A binder for this site on small ribosomal subunit protein bS16 has to cover hydrophobic side chains that lie among charged ones. Aromatic and aliphatic groups on a helix and the neighbouring strands sit close to arginines, carboxylates and backbone groups, which are costly to strip of water unless they find new partners. All structures and binding effects described here are computed, and none is measured.

The target sequence is: MLKIRLARGGAKKRPFYSIVVTDSRNPRDGRFLEKLGTYNPMLARDHADRITLNDERATHWLKFGAQPTDRVARFLADRGLRAPVVHKETPKQSAPKAKAQERAKAAADAA

The starting binder, a 125-residue nanobody, is: QVQLVESGGGSVQAGGSLRLSCAASGRTSSLHAMAWFRQAPGKERENVAVIWFIGDLTYYAESVKGRFTISRDNAKNTVYLQMNSLKPEDTAVYYCAAMSSGDSPFDTESAYDYWGQGTQVTVSS

The two are predicted to dock like this:
């Protein structure tokens, strides 16, 4: 199963995260398929470089079936690249407004 | 250091098939993926197919999907490209490439640290 997750990187004096595509069968060996960007939590929340992401590459891997972890899913949703997770327990509330809009946008971007 | 040697190129009529081979030697245990690229006359080199050594994942360019198959023989450190239903637009020099990290997009040349010298594939109509 393909995942998009944060991986610890950098030198011990400059901790930061890489946003990477991995295969869940080998998450512990440090290998990843592709690096999509970075997350530097030491930068201010509105700093342009706090989260860097190659939007085209993220879209490719999402189409390929990669599943982001919760933290990465928020980064992707904030950039319009992934719809929020839809829970079926409230179908009247979740189906007609947000879900349909996010699905249509995601499908258009993928095409 | 890794060395890549392609073989299996040649001439074939449209609709025919060819099988390319790429043998890797040297420090191959550090490789993350191998790929085939091609360059037609007057065009930029383009990615054709990729095989990752993690999870047996493969990727194909849209123009070859369903016709080409990339595969690997782990025991021989050899990657193959089976090319079926060949078309004249598949005419190009085909290059084997290998990457040791995923720091760059896998369908770009910059992702690949090692390259073969290329093998010519010519498809006549």

Residues are numbered sequentially along each chain, without an antibody numbering scheme. In the starting model, the binder's CDR2 residues W52, I54, L57 and Y59 cover a patch formed by target L2, R31, L33, W61 and F64. H32 in CDR1 hydrogen-bonds to the target backbone, while CDR3 meets target E34, K35, R57 and W61. Every mutation is in the binder, and each candidate is made from, and compared with, the best design so far.

The first candidate is W52M, and it is predicted to be a looser binder than the starting design. The indole of W52 lies against target L33 and W61, whereas the methionine variant yields no reliable bound model. A flexible chain probably cannot stand in for a broad, rigid ring here.

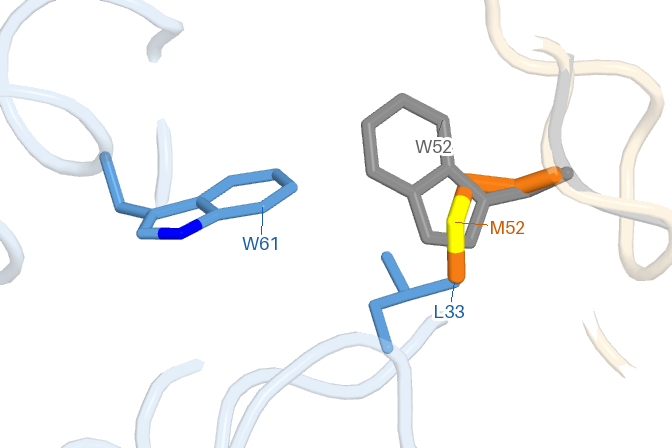
W52M overlaid on the earlier pose, with the old side chain gray, the new one orange and target L33 and W61 blue. Each close-up shows one of several predicted models, with close polar atoms joined by dashes; the discussion ignores those that don't recur across predictions.

With T58V, predicted binding stays about where it was. Threonine and valine both only graze target F64, so exchanging a hydroxyl for a methyl at this edge of CDR2 seems to matter little. The mutation is not kept.

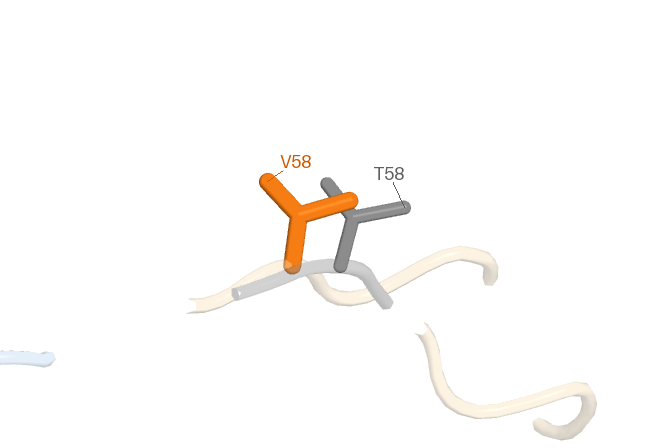
T58V, with no target residue close enough to be drawn.

G55A/D103K is predicted to reduce affinity. G55 in CDR2 brushes target D23 and R25, and D103 in CDR3 brushes target F32 and K35; the variant cannot be placed with confidence. Alanine may strain the loop, or the new lysine may repel target K35, but the two effects are not separated.

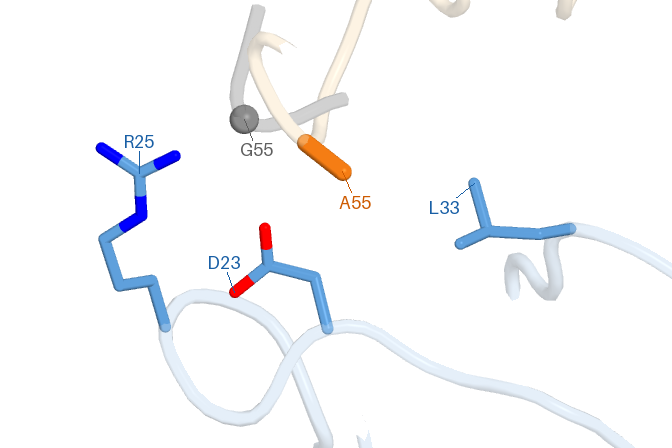
G55A overlaid on the earlier pose, with target D23, R25 and L33.

G102L/P105E probably impairs binding, according to the prediction. In CDR3, G102 makes a main-chain hydrogen bond with the backbone of target K35, and P105 rests against target R57. Glutamate could in principle pair with that arginine, yet no dependable complex emerges. Either change might disturb the shape of the loop.

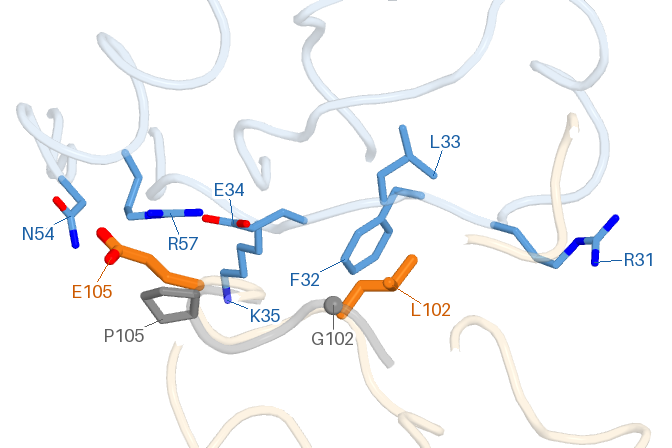
G102L/P105E overlaid on the earlier pose, with target residues including E34, K35 and R57.

The candidate G55P/P105D is modelled as a looser binder than the best design so far. It gives up the flexibility of G55 near target D23 and R25, along with the proline ring against target R57, and its binding mode is unresolved. Again, offering the arginine an acid is not enough, although the cost cannot be assigned to either mutation.

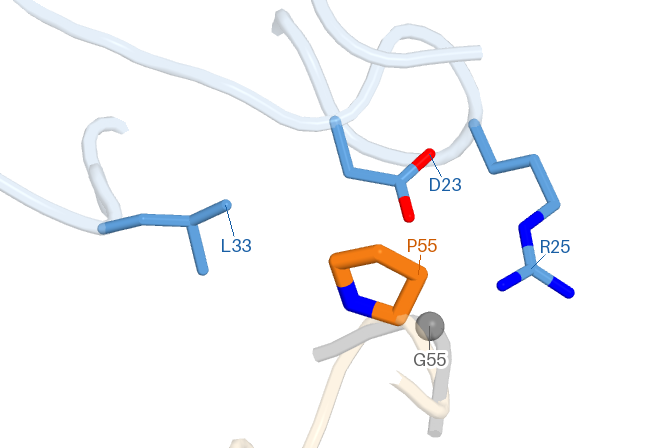
G55P overlaid on the earlier pose, with target D23, R25 and L33.

For G102P alone, computed binding gets worse. The variant has no well-defined position on the target, so the backbone bond to target K35 cannot be confirmed. Proline lacks an amide hydrogen and, like the leucine tried earlier, adds bulk, which suggests that this close approach suits glycine.

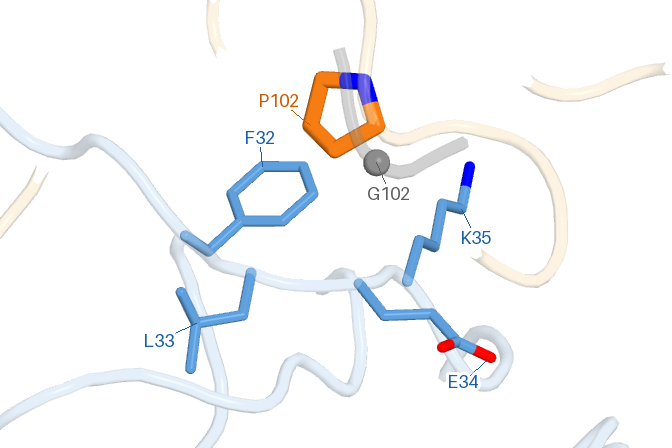
G102P beside target F32, L33, E34 and K35.

P105V is expected to lower affinity. Valine preserves the nonpolar character of the proline that lies against target R57, but no trustworthy complex results. Together with the acidic variants, this suggests that proline contributes by fixing the conformation of CDR3.

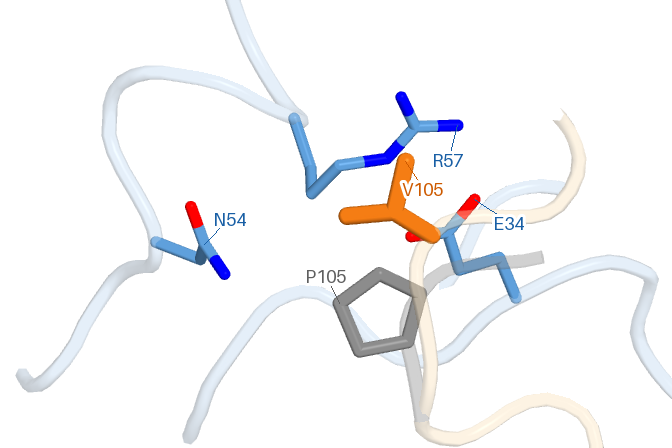
P105V beside target E34, N54 and R57.

F106Y/D107V likely weakens binding in the model. F106 contacts target R57 and W61 and hydrogen-bonds through its backbone to target E34, while D107 forms a salt bridge with target R57. The variant adds a hydroxyl to the ring and removes the charge, and it finds no convincing fit. Either change could be responsible.

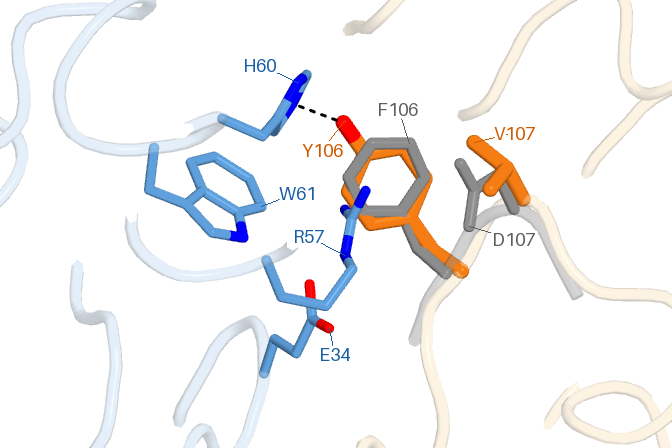
F106Y/D107V beside target E34, R57, H60 and W61.

The next candidate, L57I, is predicted to be a tighter binder than the best design so far. Leucine at this CDR2 position touches target L2, W61 and F64, whereas isoleucine lies against target D23 and L33. Binder W52 gains a hydrogen bond to the backbone of target L33, and binder F106 loses its contact with target R57. The benefit may therefore come from a resettling of the interface. L57I is carried forward.

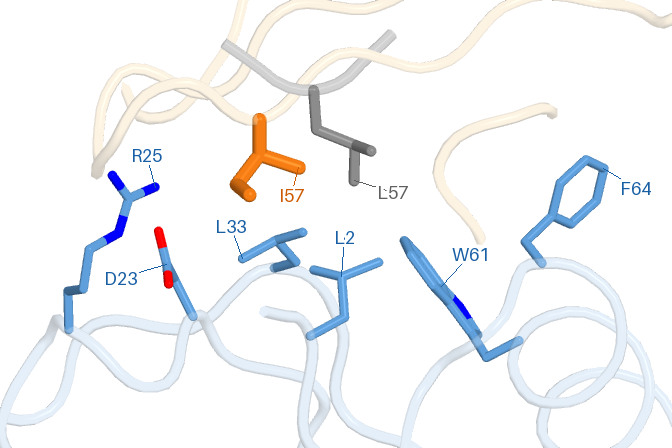
L57I among target L2, D23, R25, L33, W61 and F64.

With I57F at the same position, modelled binding improves again. Phenylalanine gives up the contact with target D23, keeps L33 and regains L2, W61 and F64, while binder H32 adds a hydrogen bond to the backbone of target L33. The ring appears to span a hydrophobic patch that each aliphatic residue covers only in part. This becomes the best design so far.

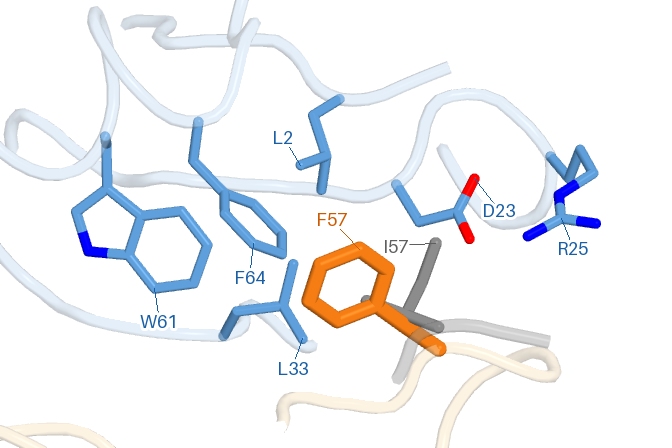
I57F among target L2, D23, R25, L33, W61 and F64.

F57P/D107N is predicted to reduce affinity sharply. It removes both the ring covering target L2, L33, W61 and F64 and the charge that pairs with target R57. No credible complex remains, and the share of each loss is unknown.

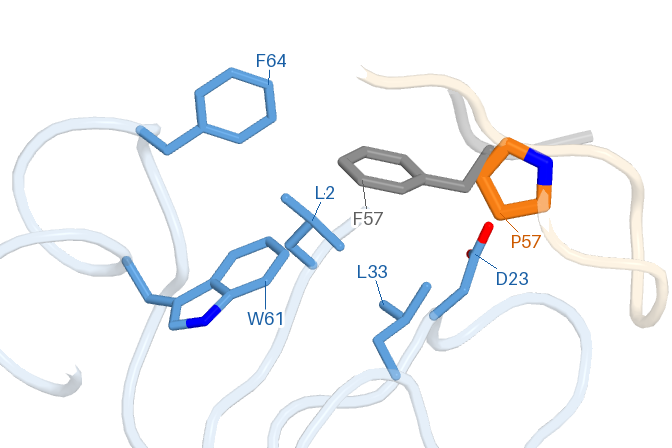
F57P overlaid on the earlier pose, with target L2, D23, L33, W61 and F64.

F106S probably impairs binding severely, by the same computation. In the best design so far, F106 lies against H60 and W61 of the target helix; with serine, the binder cannot be reliably positioned. A small polar side chain presumably leaves those rings uncovered.

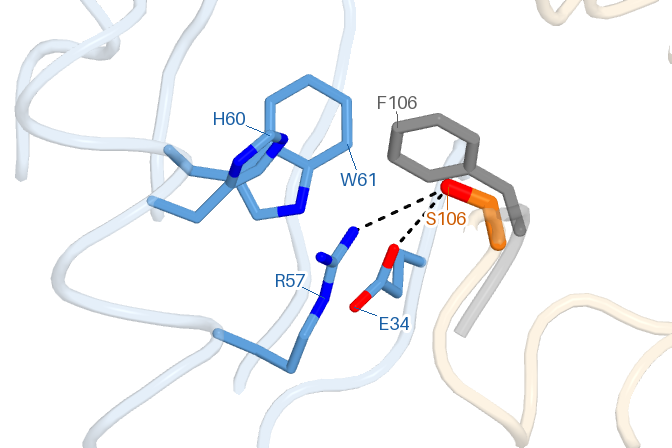
F106S beside target E34, R57, H60 and W61.

W52I gives a far looser predicted binder than the best design so far. Tryptophan now supplies a hydrogen bond to the backbone of target L33 as well as contact with L33 and W61, and the isoleucine variant has no settled binding mode. As with methionine, hydrophobicity alone seems insufficient.

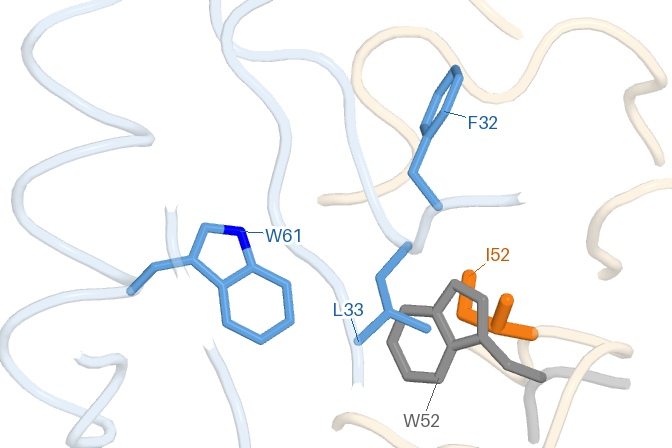
W52I beside target F32, L33 and W61.

When it comes to H32I/Y59F, computed binding is essentially unchanged. Binder H32 contacts target F32 and hydrogen-bonds to the backbone of target F32 and L33, whereas isoleucine leans on target R31 instead. Binder Y59 rests on target F64, but phenylalanine only skims target H60 and F64. Elsewhere, the backbone of binder L31 gains a hydrogen bond to target R31, binder F57 reaches target D23, and W52 loses its hydrogen bond. Gains and losses may cancel, and the pair is not retained.

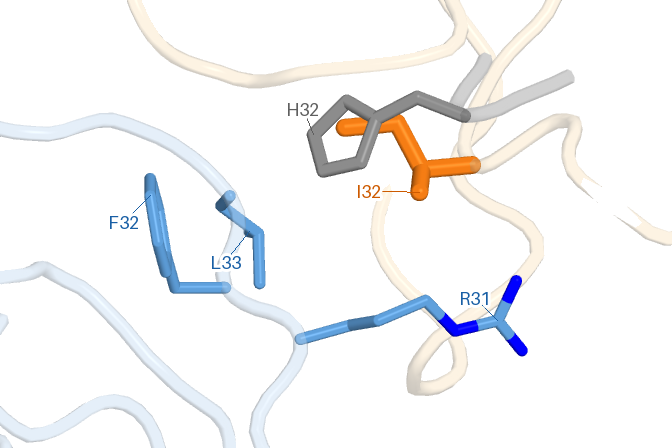
H32I beside target R31, F32 and L33.

D103N/D107N is expected to cut affinity heavily. The amides keep the size of the aspartates but remove their charge, and the model no longer defines a complex. D103 is only marginally in contact with target F32 and K35, so losing the salt bridge from D107 to target R57 is the likelier cause, though neither mutation is tested alone.

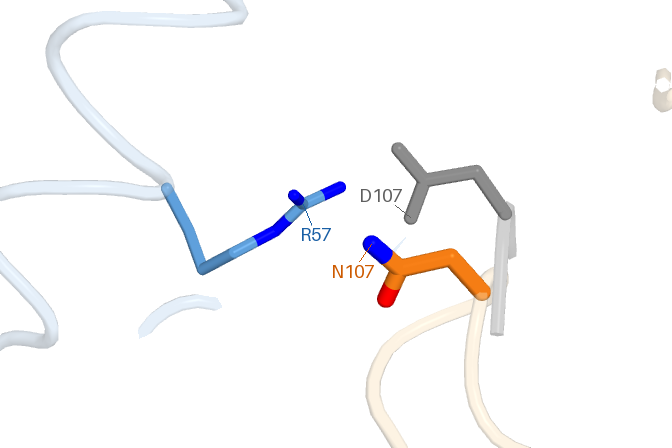
D107N beside target R57.

H32W/S104H improves predicted binding by a large margin. Tryptophan gives up the histidine's hydrogen bonds but lies against both R31 and F32 of the target, while position 104 only grazes target E34 before and after. The backbone of binder L31 gains a hydrogen bond to target R31. Binder D56 gains a backbone hydrogen bond to target D23 and a salt bridge with target R25. The contacts point toward the indole, which suits arginine and aromatic surfaces, but an effect of H104 on CDR3 cannot be excluded. Both mutations are carried forward.

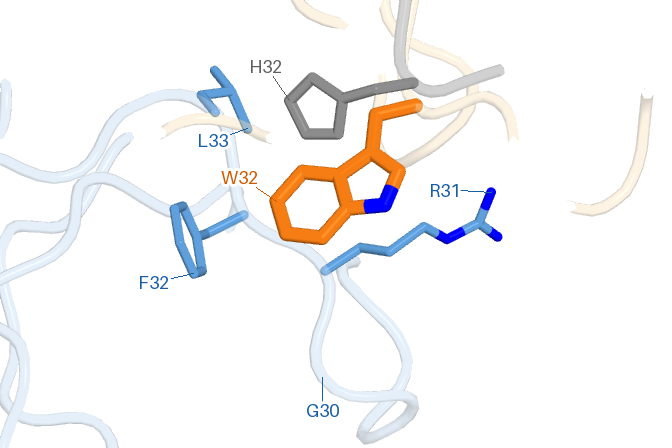
H32W beside target G30, R31, F32 and L33.

The candidate F106L is modelled as a much looser binder than the best design so far. F106 covers target H60 and W61, with its backbone hydrogen-bonded to target E34, and the leucine variant yields no dependable arrangement. Since leucine and serine both fare poorly, the flat aromatic face probably matters.

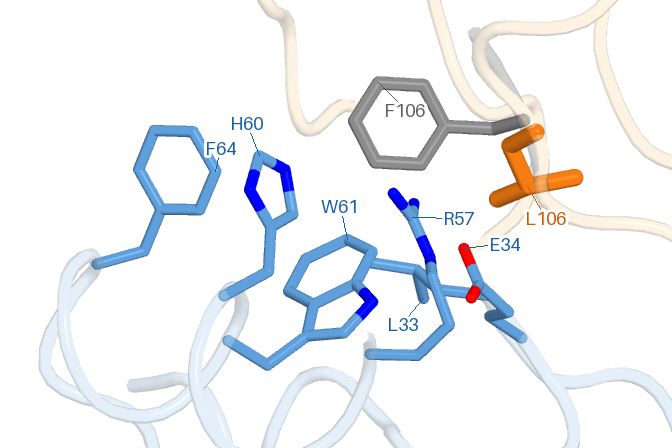
F106L overlaid on the earlier pose, with target residues including E34, H60 and W61.

With W52L, expected binding gets much worse. Leucine has neither the indole's breadth against target L33 and W61 nor a side-chain donor for the backbone of L33, and its placement is uncertain. This agrees with the methionine and isoleucine results.

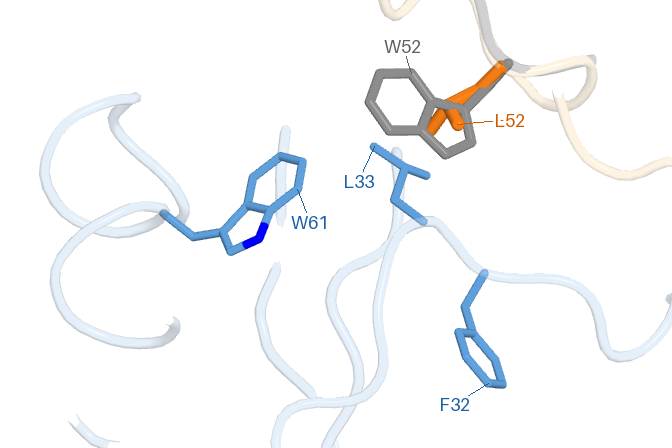
W52L overlaid on the earlier pose, with target F32, L33 and W61.

F53I/F57W is predicted to reduce affinity. Binder position 53 only brushes target R31 with either side chain. Tryptophan at 57 retains target L2, W61 and F64 and adds a backbone hydrogen bond to target D23, but loses target L33. The larger ring may fit the patch less well, although F53I could also contribute. The pair is dropped.

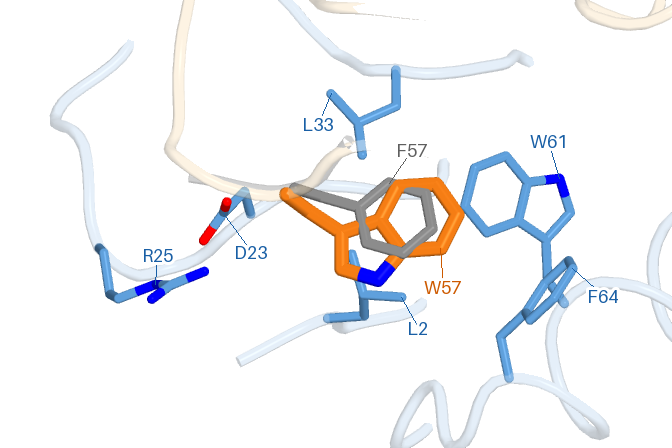
F57W among target L2, D23, R25, L33, W61 and F64.

The best design overall carries H32W/L57F/S104H. It is predicted to bind far better than the starting design, with moderate confidence in its modelled interface.

Its sequence is: QVQLVESGGGSVQAGGSLRLSCAASGRTSSLWAMAWFRQAPGKERENVAVIWFIGDFTYYAESVKGRFTISRDNAKNTVYLQMNSLKPEDTAVYYCAAMSSGDHPFDTESAYDYWGQGTQVTVSS

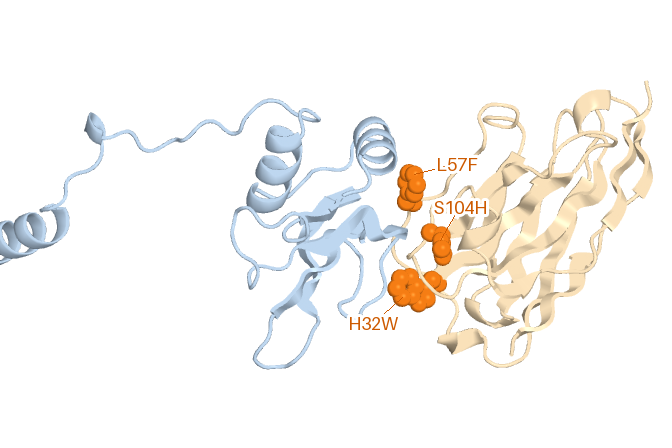
The final complex, with the target pale blue, the binder pale orange and side chains that differ from the start as orange spheres.

For this target, the predictions favor an aromatic core in the binder: tryptophan at 52 against target L33 and W61, phenylalanine at 57 across target L2, L33, W61 and F64, and phenylalanine at 106 against target H60 and W61. Binder I54 and Y59 extend this nonpolar cover. Tryptophan at 32, against target R31 and F32, is favored in combination with H104.

Around the core, the models favor acids facing the target's arginines, with binder D107 at R57 and binder D56 at R25, and they favor keeping G102 and P105 in CDR3. They disfavor aliphatic replacements at 52, smaller side chains at 106, and proline at 102. On the weaker evidence of paired mutations, they also argue against replacing G55, neutralizing D107 or enlarging F57 to tryptophan.